# A nanobody against Cas2

The target was the CRISPR-associated endonuclease Cas2 from a Candidatus Aenigmatarchaeota archaeon.

Target sequence: MYLIIFQLGSDSSAMKLKINRKLNKIGARMIQKSVWTHESAQKLIEIASFIRARGGKAMVLEANVVYE

Starting nanobody, numbered sequentially along the chain: QVQLQESGGGLVQAGGSLRLSCAASGHSITKYTIGWFRQAPGKEREFVGAINSLDGSTSYADSVKDRFTISRDNAKNTVYLEMNNLKPEDTAVYYCAALYLYSVVSSDEKDYDYWGQGTQVTVSS

Predicted structure:
């Protein structure tokens, strides 16, 4: 399982909608604000690249749940 | 940001063929899915077809399936729309668009991030 974690600057409402649309398109699931999970690292990396191209910060992590 | 420019539009008789080009600059098309859309006068813009950059998978609208073909040339940073057996109802302004997700195709214009200016195709009967 993989996570994307991202951070946008101020005044980012339109960018946030575009990111959410892309995350929904690939079937990612939101864990919390700016933190989403997906089984494909490649698809999350595509979205991270989009975020970085627009001046945001993003990382993709391999993660296992150890406590819920 | 990628910049897109369509070319190759013009006047053609019904039954004819035409090839449109979508030339990209500023970024490689390998980062994108490229879609083609069209808008006839007084109508909503509609999906024509798309090609992804992962494996070249394509999708087409039913109205153009088997008549239109999308291909790509990474060396020229260009995507093509080959249109065969053209009909008067194919008359429209044709747009290419780039989706910053290279591994999927989409028929929803709201998914696309960057748009060309369009090229006119007119099919006379």
């Amino acid at each position: 399982m993989y996570l994307i974690i991202f951070q946008l600057g101020s005044d980012s409402s339109a960018m946030k909608l575009k990111i959410n649309r892309k995350l929904n398109k690939i079937g990612a699931r939101m864990i919390q604000k700016s933190v989403w999970t997906h089984e494909s690292a490649q698809k999350l990396i595509e979205i991270a690249s989009f975020i970085r191209a627009r001046g945001g910060k993003a990382m993709v992590l391999e993660a296992n749940v150890v406590y819920e | 940001q990628v910049q897109l420019q369509e070319s190759g539009g013009g006047l053609v008789q019904a039954g004819g063929s035409l090839r449109l080009s979508c030339a990209a600059s500023g970024h490689s098309i390998t980062k994108y899915t490229i879609g083609w859309f069209r808008q006839a006068p007084g109508k909503e813009r509609e999906f024509v077809g798309a090609i992804n950059s992962l494996d070249g998978s394509t999708s087409y609208a039913d109205s153009v399936k088997d008549r239109f073909t999308i291909s790509r040339d990474n060396a020229k940073n260009t995507v093509y729309l080959e249109m065969n057996n053209l009909k008067p109802e194919d008359t429209a302004v044709y747009y290419c668009a780039a989706l910053y997700l290279y591994s999927v195709v989409s028929s929803d214009e709201k998914d696309y991030d960057y748009w060309g200016q369009g090229t006119q195709v007119t099919v006379s009967s």

All structures and binding outcomes here were computed, not measured.

## CDR3 and the target's E46, R21 and K25

The first design paired Y102F with S103K, and recognition of the target was predicted to deteriorate sharply. In the parent, both CDR3 residues had made backbone hydrogen bonds to the target's E46, with Y102 also resting against it and S103 adding hydrogen bonds to K43 and E46. The mutant could not be placed reliably, so the parent stayed.

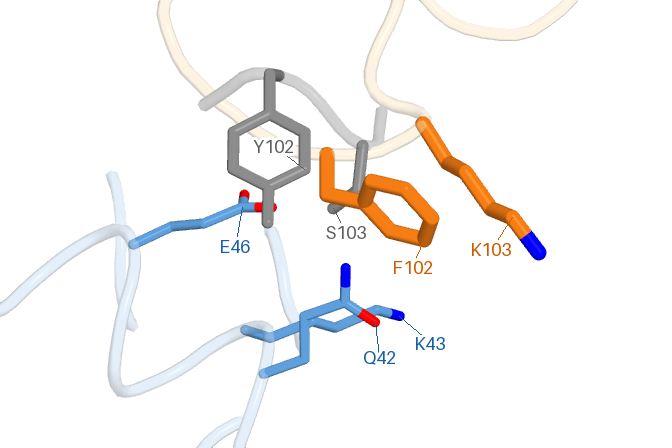
Y102F and S103K near the target's Q42, K43 and E46, with old side chains gray, new ones orange and target residues blue. Here and below, any dashes link polar atoms that lie close in one sampled model; the text counts only contacts that most of the models share.

For the binder carrying S106D and K110W, predicted association was strongly disfavored relative to the parent. S106 had hydrogen-bonded to the target's K25, and K110 had lain against its R21. Aspartate might seem a natural partner for lysine, but no dependable pose emerged, and we kept neither mutation.

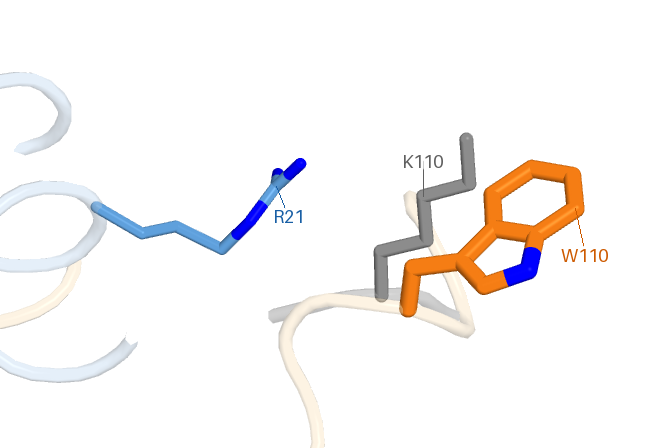
K110W, overlaid on the parent's pose, beside the target's R21.

The S103H and D113G variant was expected to bind far worse. It put a ring in place of the small serine and removed the carboxylate that had formed salt bridges with the target's K18 and K22. Either change could have cost it a well-defined pose.

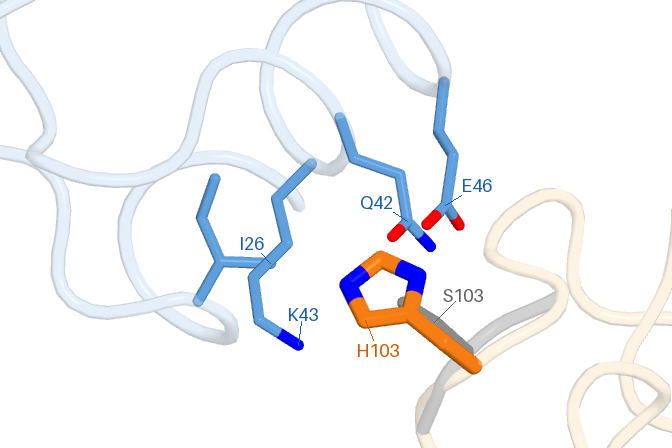
S103H, overlaid on the parent's pose, near the target's I26, Q42, K43 and E46.

After Y102R and D111E, predicted affinity was much lower. The parent's D111 had bridged the target's R21 and K25. Glutamate kept that charge but added a carbon, while arginine replaced the ring lying on the target's E46. The charges looked compatible, yet the model found no convincing arrangement.

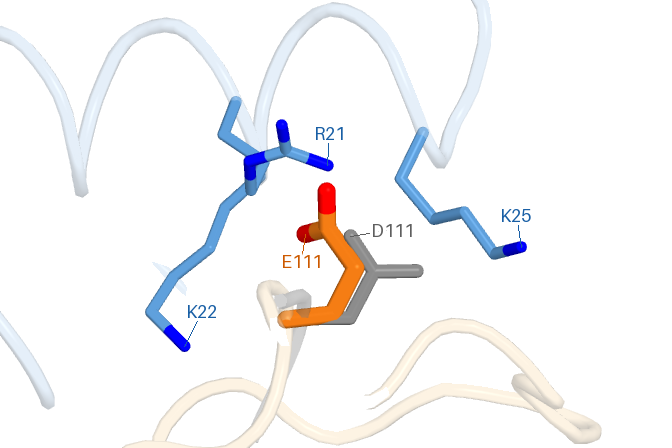
D111E, overlaid on the parent's pose, with the target's R21, K22 and K25.

## CDR3 residues 100 to 102 and the target's helices

With L101N and Y114W, recognition was predicted to fall steeply. L101 had nestled among the target's K22, I26, E46 and I47, and Y114 had hydrogen-bonded to its R54. The design gave up both a hydrophobic side chain and a hydroxyl, and its placement became uncertain.

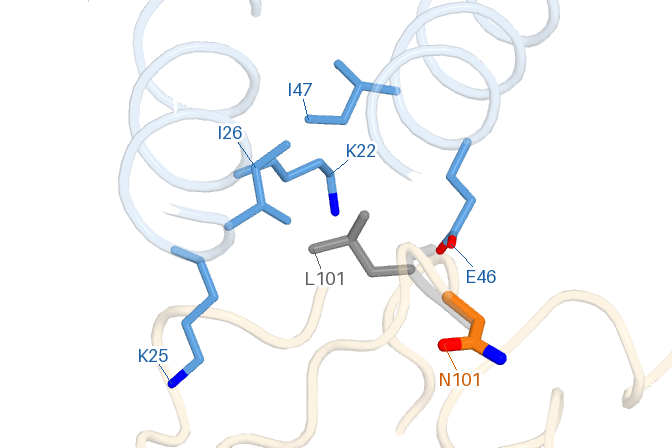
L101N, overlaid on the parent's pose, among the target's K22, K25, I26, E46 and I47.

For the binder carrying L101R and Y102N, computed association was heavily disfavored, again without a trustworthy pose. Both polar replacements of L101 had now fared badly, suggesting that its site suited a nonpolar side chain, although each came with a second mutation. The starting design remained the parent.

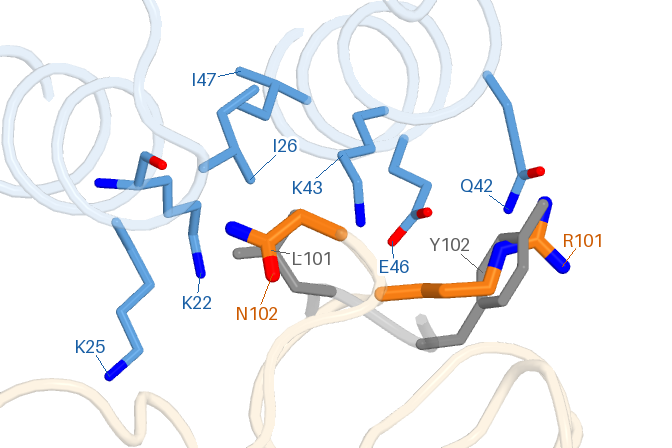
L101R and Y102N, overlaid on the parent's pose, near the target's K22, I26, E46 and I47.

The Y100F and Y102W variant was predicted to bind better. F100 kept the tyrosine's contacts with the target's F50 and A53, reached S49, and gained a backbone hydrogen bond to K22. W102 preserved both interactions with the target's E46 and also extended to S49, while L101 lost contact with I26. Broader aromatic packing probably helped, though the credit could not be divided. This design became the parent.

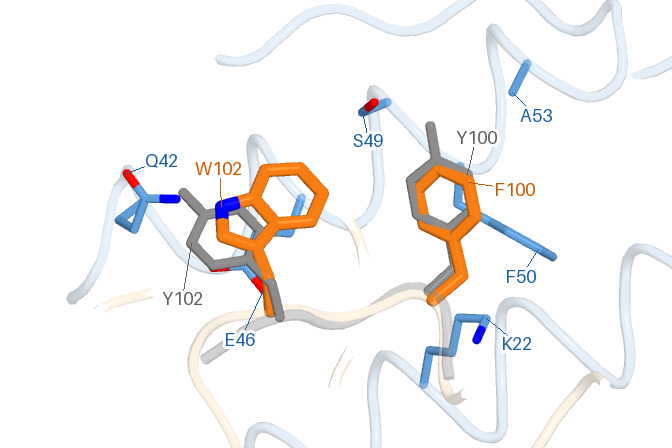
Y100F and Y102W with the target's K22, Q42, E46, S49, F50 and A53.

## The target's basic patch and the CDR3 residues around it

After W102F and K110R, expected affinity was far lower. The smaller ring held on to the target's E46 but lost S49. K110 had only grazed the target's R21, whereas R110 made a backbone hydrogen bond to it and brought like charges close together. L101 regained the target's I26, but F100 lost its bond to K22. Lost packing and repulsion may both have contributed, and we kept the parent.

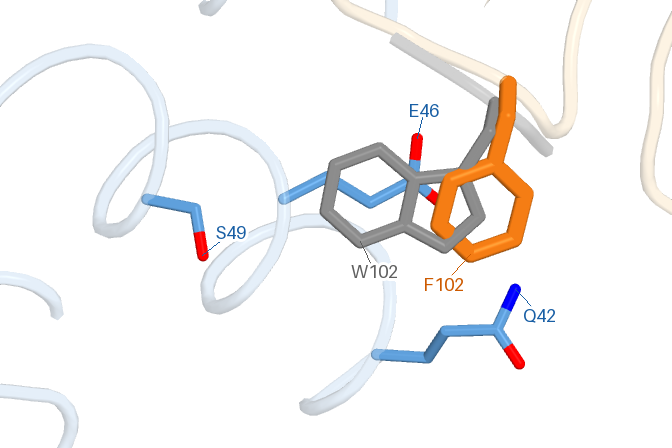
W102F beside the target's Q42, E46 and S49.

With S106Y and D111T, recognition was predicted to deteriorate badly. Both original residues had engaged the target's K25, and D111 had also paired with R21. Threonine could not form those salt bridges, and tyrosine was much bulkier than serine. No reliable pose remained.

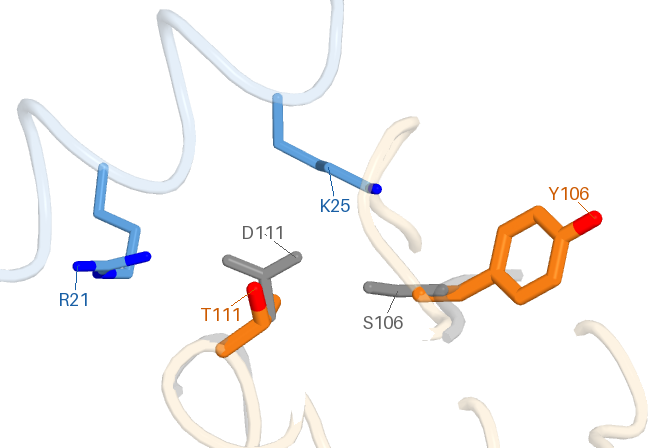
D111T and S106Y, overlaid on the parent's pose, with the target's R21 and K25.

For the binder carrying S103R and D111N, modelled association was far less favorable than the parent's. Asparagine kept roughly the aspartate's shape without its charge, and a long arginine replaced the serine bonded to the target's E46. The complex was too uncertain to show which mattered more.

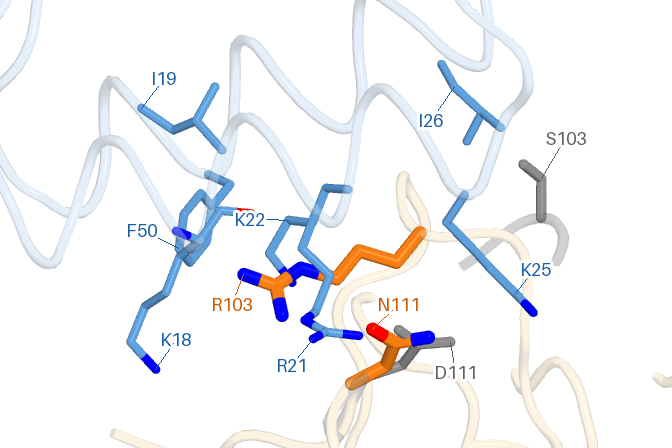
S103R and D111N, overlaid on the parent's pose, with target residues including R21, K22, K25 and I26.

The S106D and K110E variant was predicted to bind much worse. Here we did have a pose: D106 traded the serine's hydrogen bond for packing and a salt bridge with the target's K25, and E110 formed a salt bridge with R21. Meanwhile, F100 lost its bond to the target's K22, and D111 stopped packing against K25. The new pairs may have disturbed the loop's fit, but the contacts did not explain so large a drop.

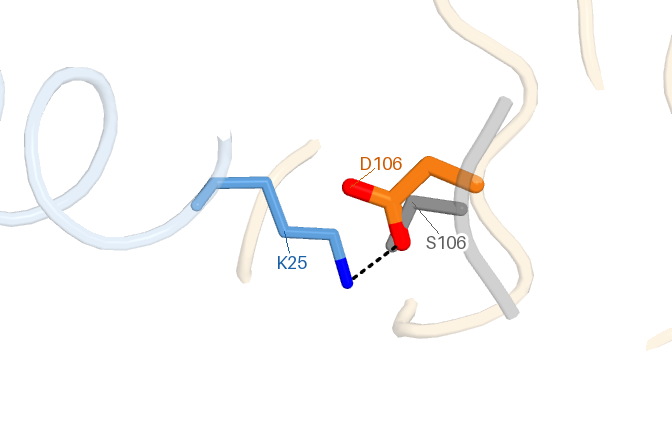
S106D beside the target's K25.

After V104Y and S106G, computed affinity was much lower. V104 had only brushed the target's I26 and K43, but that did not guarantee room for tyrosine. Glycine removed the hydroxyl available to the target's K25 and may have loosened the loop. This design also lacked a clear pose.

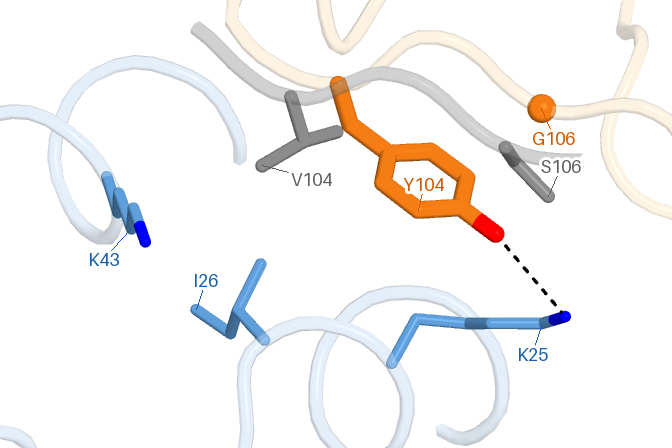
V104Y and S106G near the target's K25, I26 and K43.

## From the target's E46 out to R54

With W102H and S103T, recognition was predicted to weaken greatly. Histidine offered less surface than the tryptophan that had covered the target's E46 and S49. Threonine kept a hydroxyl but added a branch where serine had bonded to E46. Modest as that looked, the pair yielded no credible complex, and the parent stood.

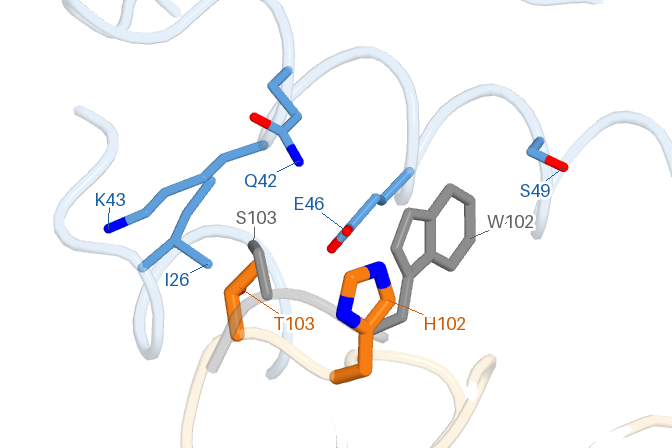
W102H and S103T near the target's I26, Q42, K43, E46 and S49.

For the binder carrying V105I and Y114E, predicted association was favored over the parent's. I105, like the valine, made only glancing contact with the target's K25. E114 replaced a hydrogen bond to the target's R54 with a salt bridge. The binder's framework residue Q1 also settled against R54, and its V104 against K25. The new charge pair was a plausible cause, though it was never tested alone. Both mutations went into the new parent.

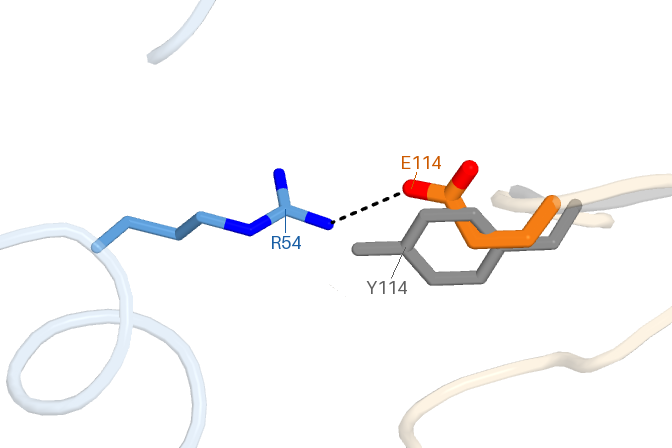
Y114E beside the target's R54.

The W102N and D111A variant was expected to bind far worse. It stripped away the ring on the target's E46 and S49, along with the carboxylate between R21 and K25. Like every other design that replaced D111, it had no dependable pose.

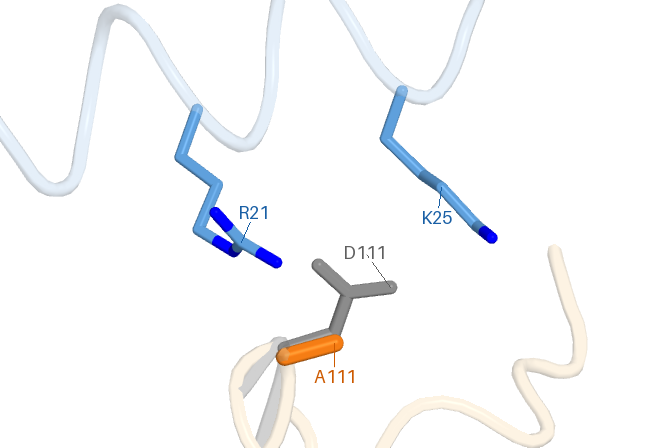
D111A, overlaid on the parent's pose, with the target's R21 and K25.

After S103N and I105L, predicted affinity was far lower, and the pose was unresolved. I105 had scarcely reached the target's K25, while S103 had bonded twice to E46. Every replacement of S103 had been larger and had come in a much poorer design, hinting at a tight space there.

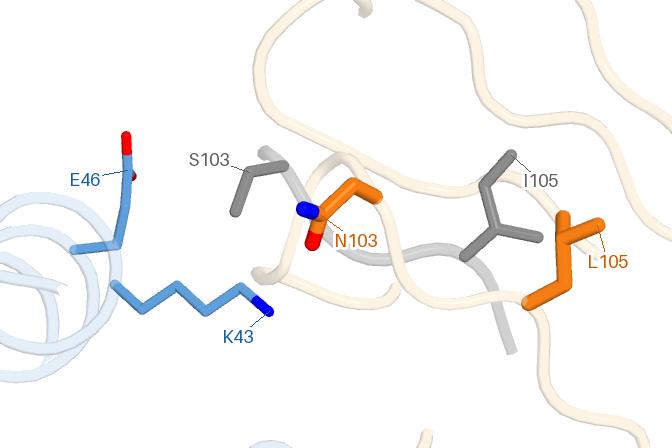
S103N and I105L near the target's K43 and E46.

With K31H and I105E, recognition was predicted to deteriorate. In CDR1, K31 had lightly touched the target's S49, and histidine made no lasting contact. E105 stayed at the fringe of the target's K25 without forming a salt bridge. These small differences did not clearly explain the loss, and we retained the parent.

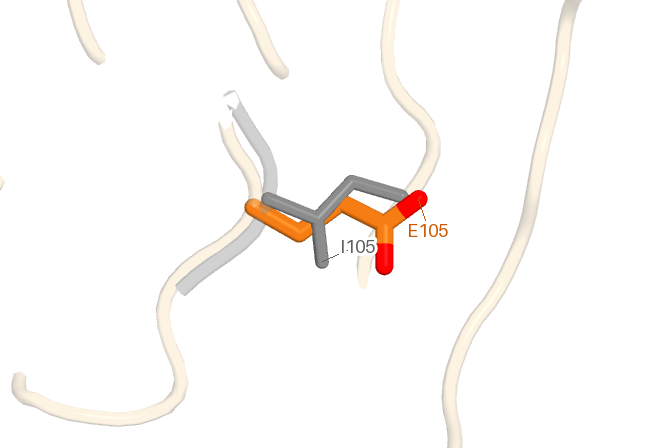
I105E, with no target residue close enough to be drawn.

## What the target wants from a binder

The best design carried Y100F, Y102W, V105I and Y114E. It had a confidently modelled interface and was predicted to bind far better than the starting nanobody.

Its sequence: QVQLQESGGGLVQAGGSLRLSCAASGHSITKYTIGWFRQAPGKEREFVGAINSLDGSTSYADSVKDRFTISRDNAKNTVYLEMNNLKPEDTAVYYCAALFLWSVISSDEKDYDEWGQGTQVTVSS

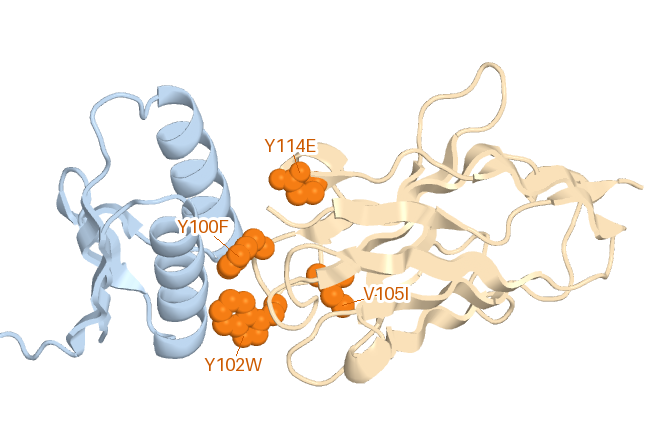
The final complex, with the target pale blue, the binder pale orange and side chains that differ from the start as orange spheres.

The predictions favored an interface carried almost entirely by CDR3. At its center, the binder had an aromatic F100 on the target's S49, F50 and A53, a nonpolar L101 against K22 and E46, and a broad W102 over E46 and S49. Next to them, a small S103 hydrogen-bonded to the target's E46.

Around that center, the predictions favored well-placed acids on the binder: D111 for the target's R21 and K25, D113 for K22, and E114 for R54. A small, polar S106 and a nonpolar V104 also met the target's K25.

They argued against polar residues at binder position 101, smaller or nonaromatic ones at 102, larger ones at 103, and any tested replacement of S106, K110 or D111. Because mutations always came in pairs, these preferences remained inferences. Matching charges was not enough, since one design gained two salt bridges and was still predicted to bind far worse.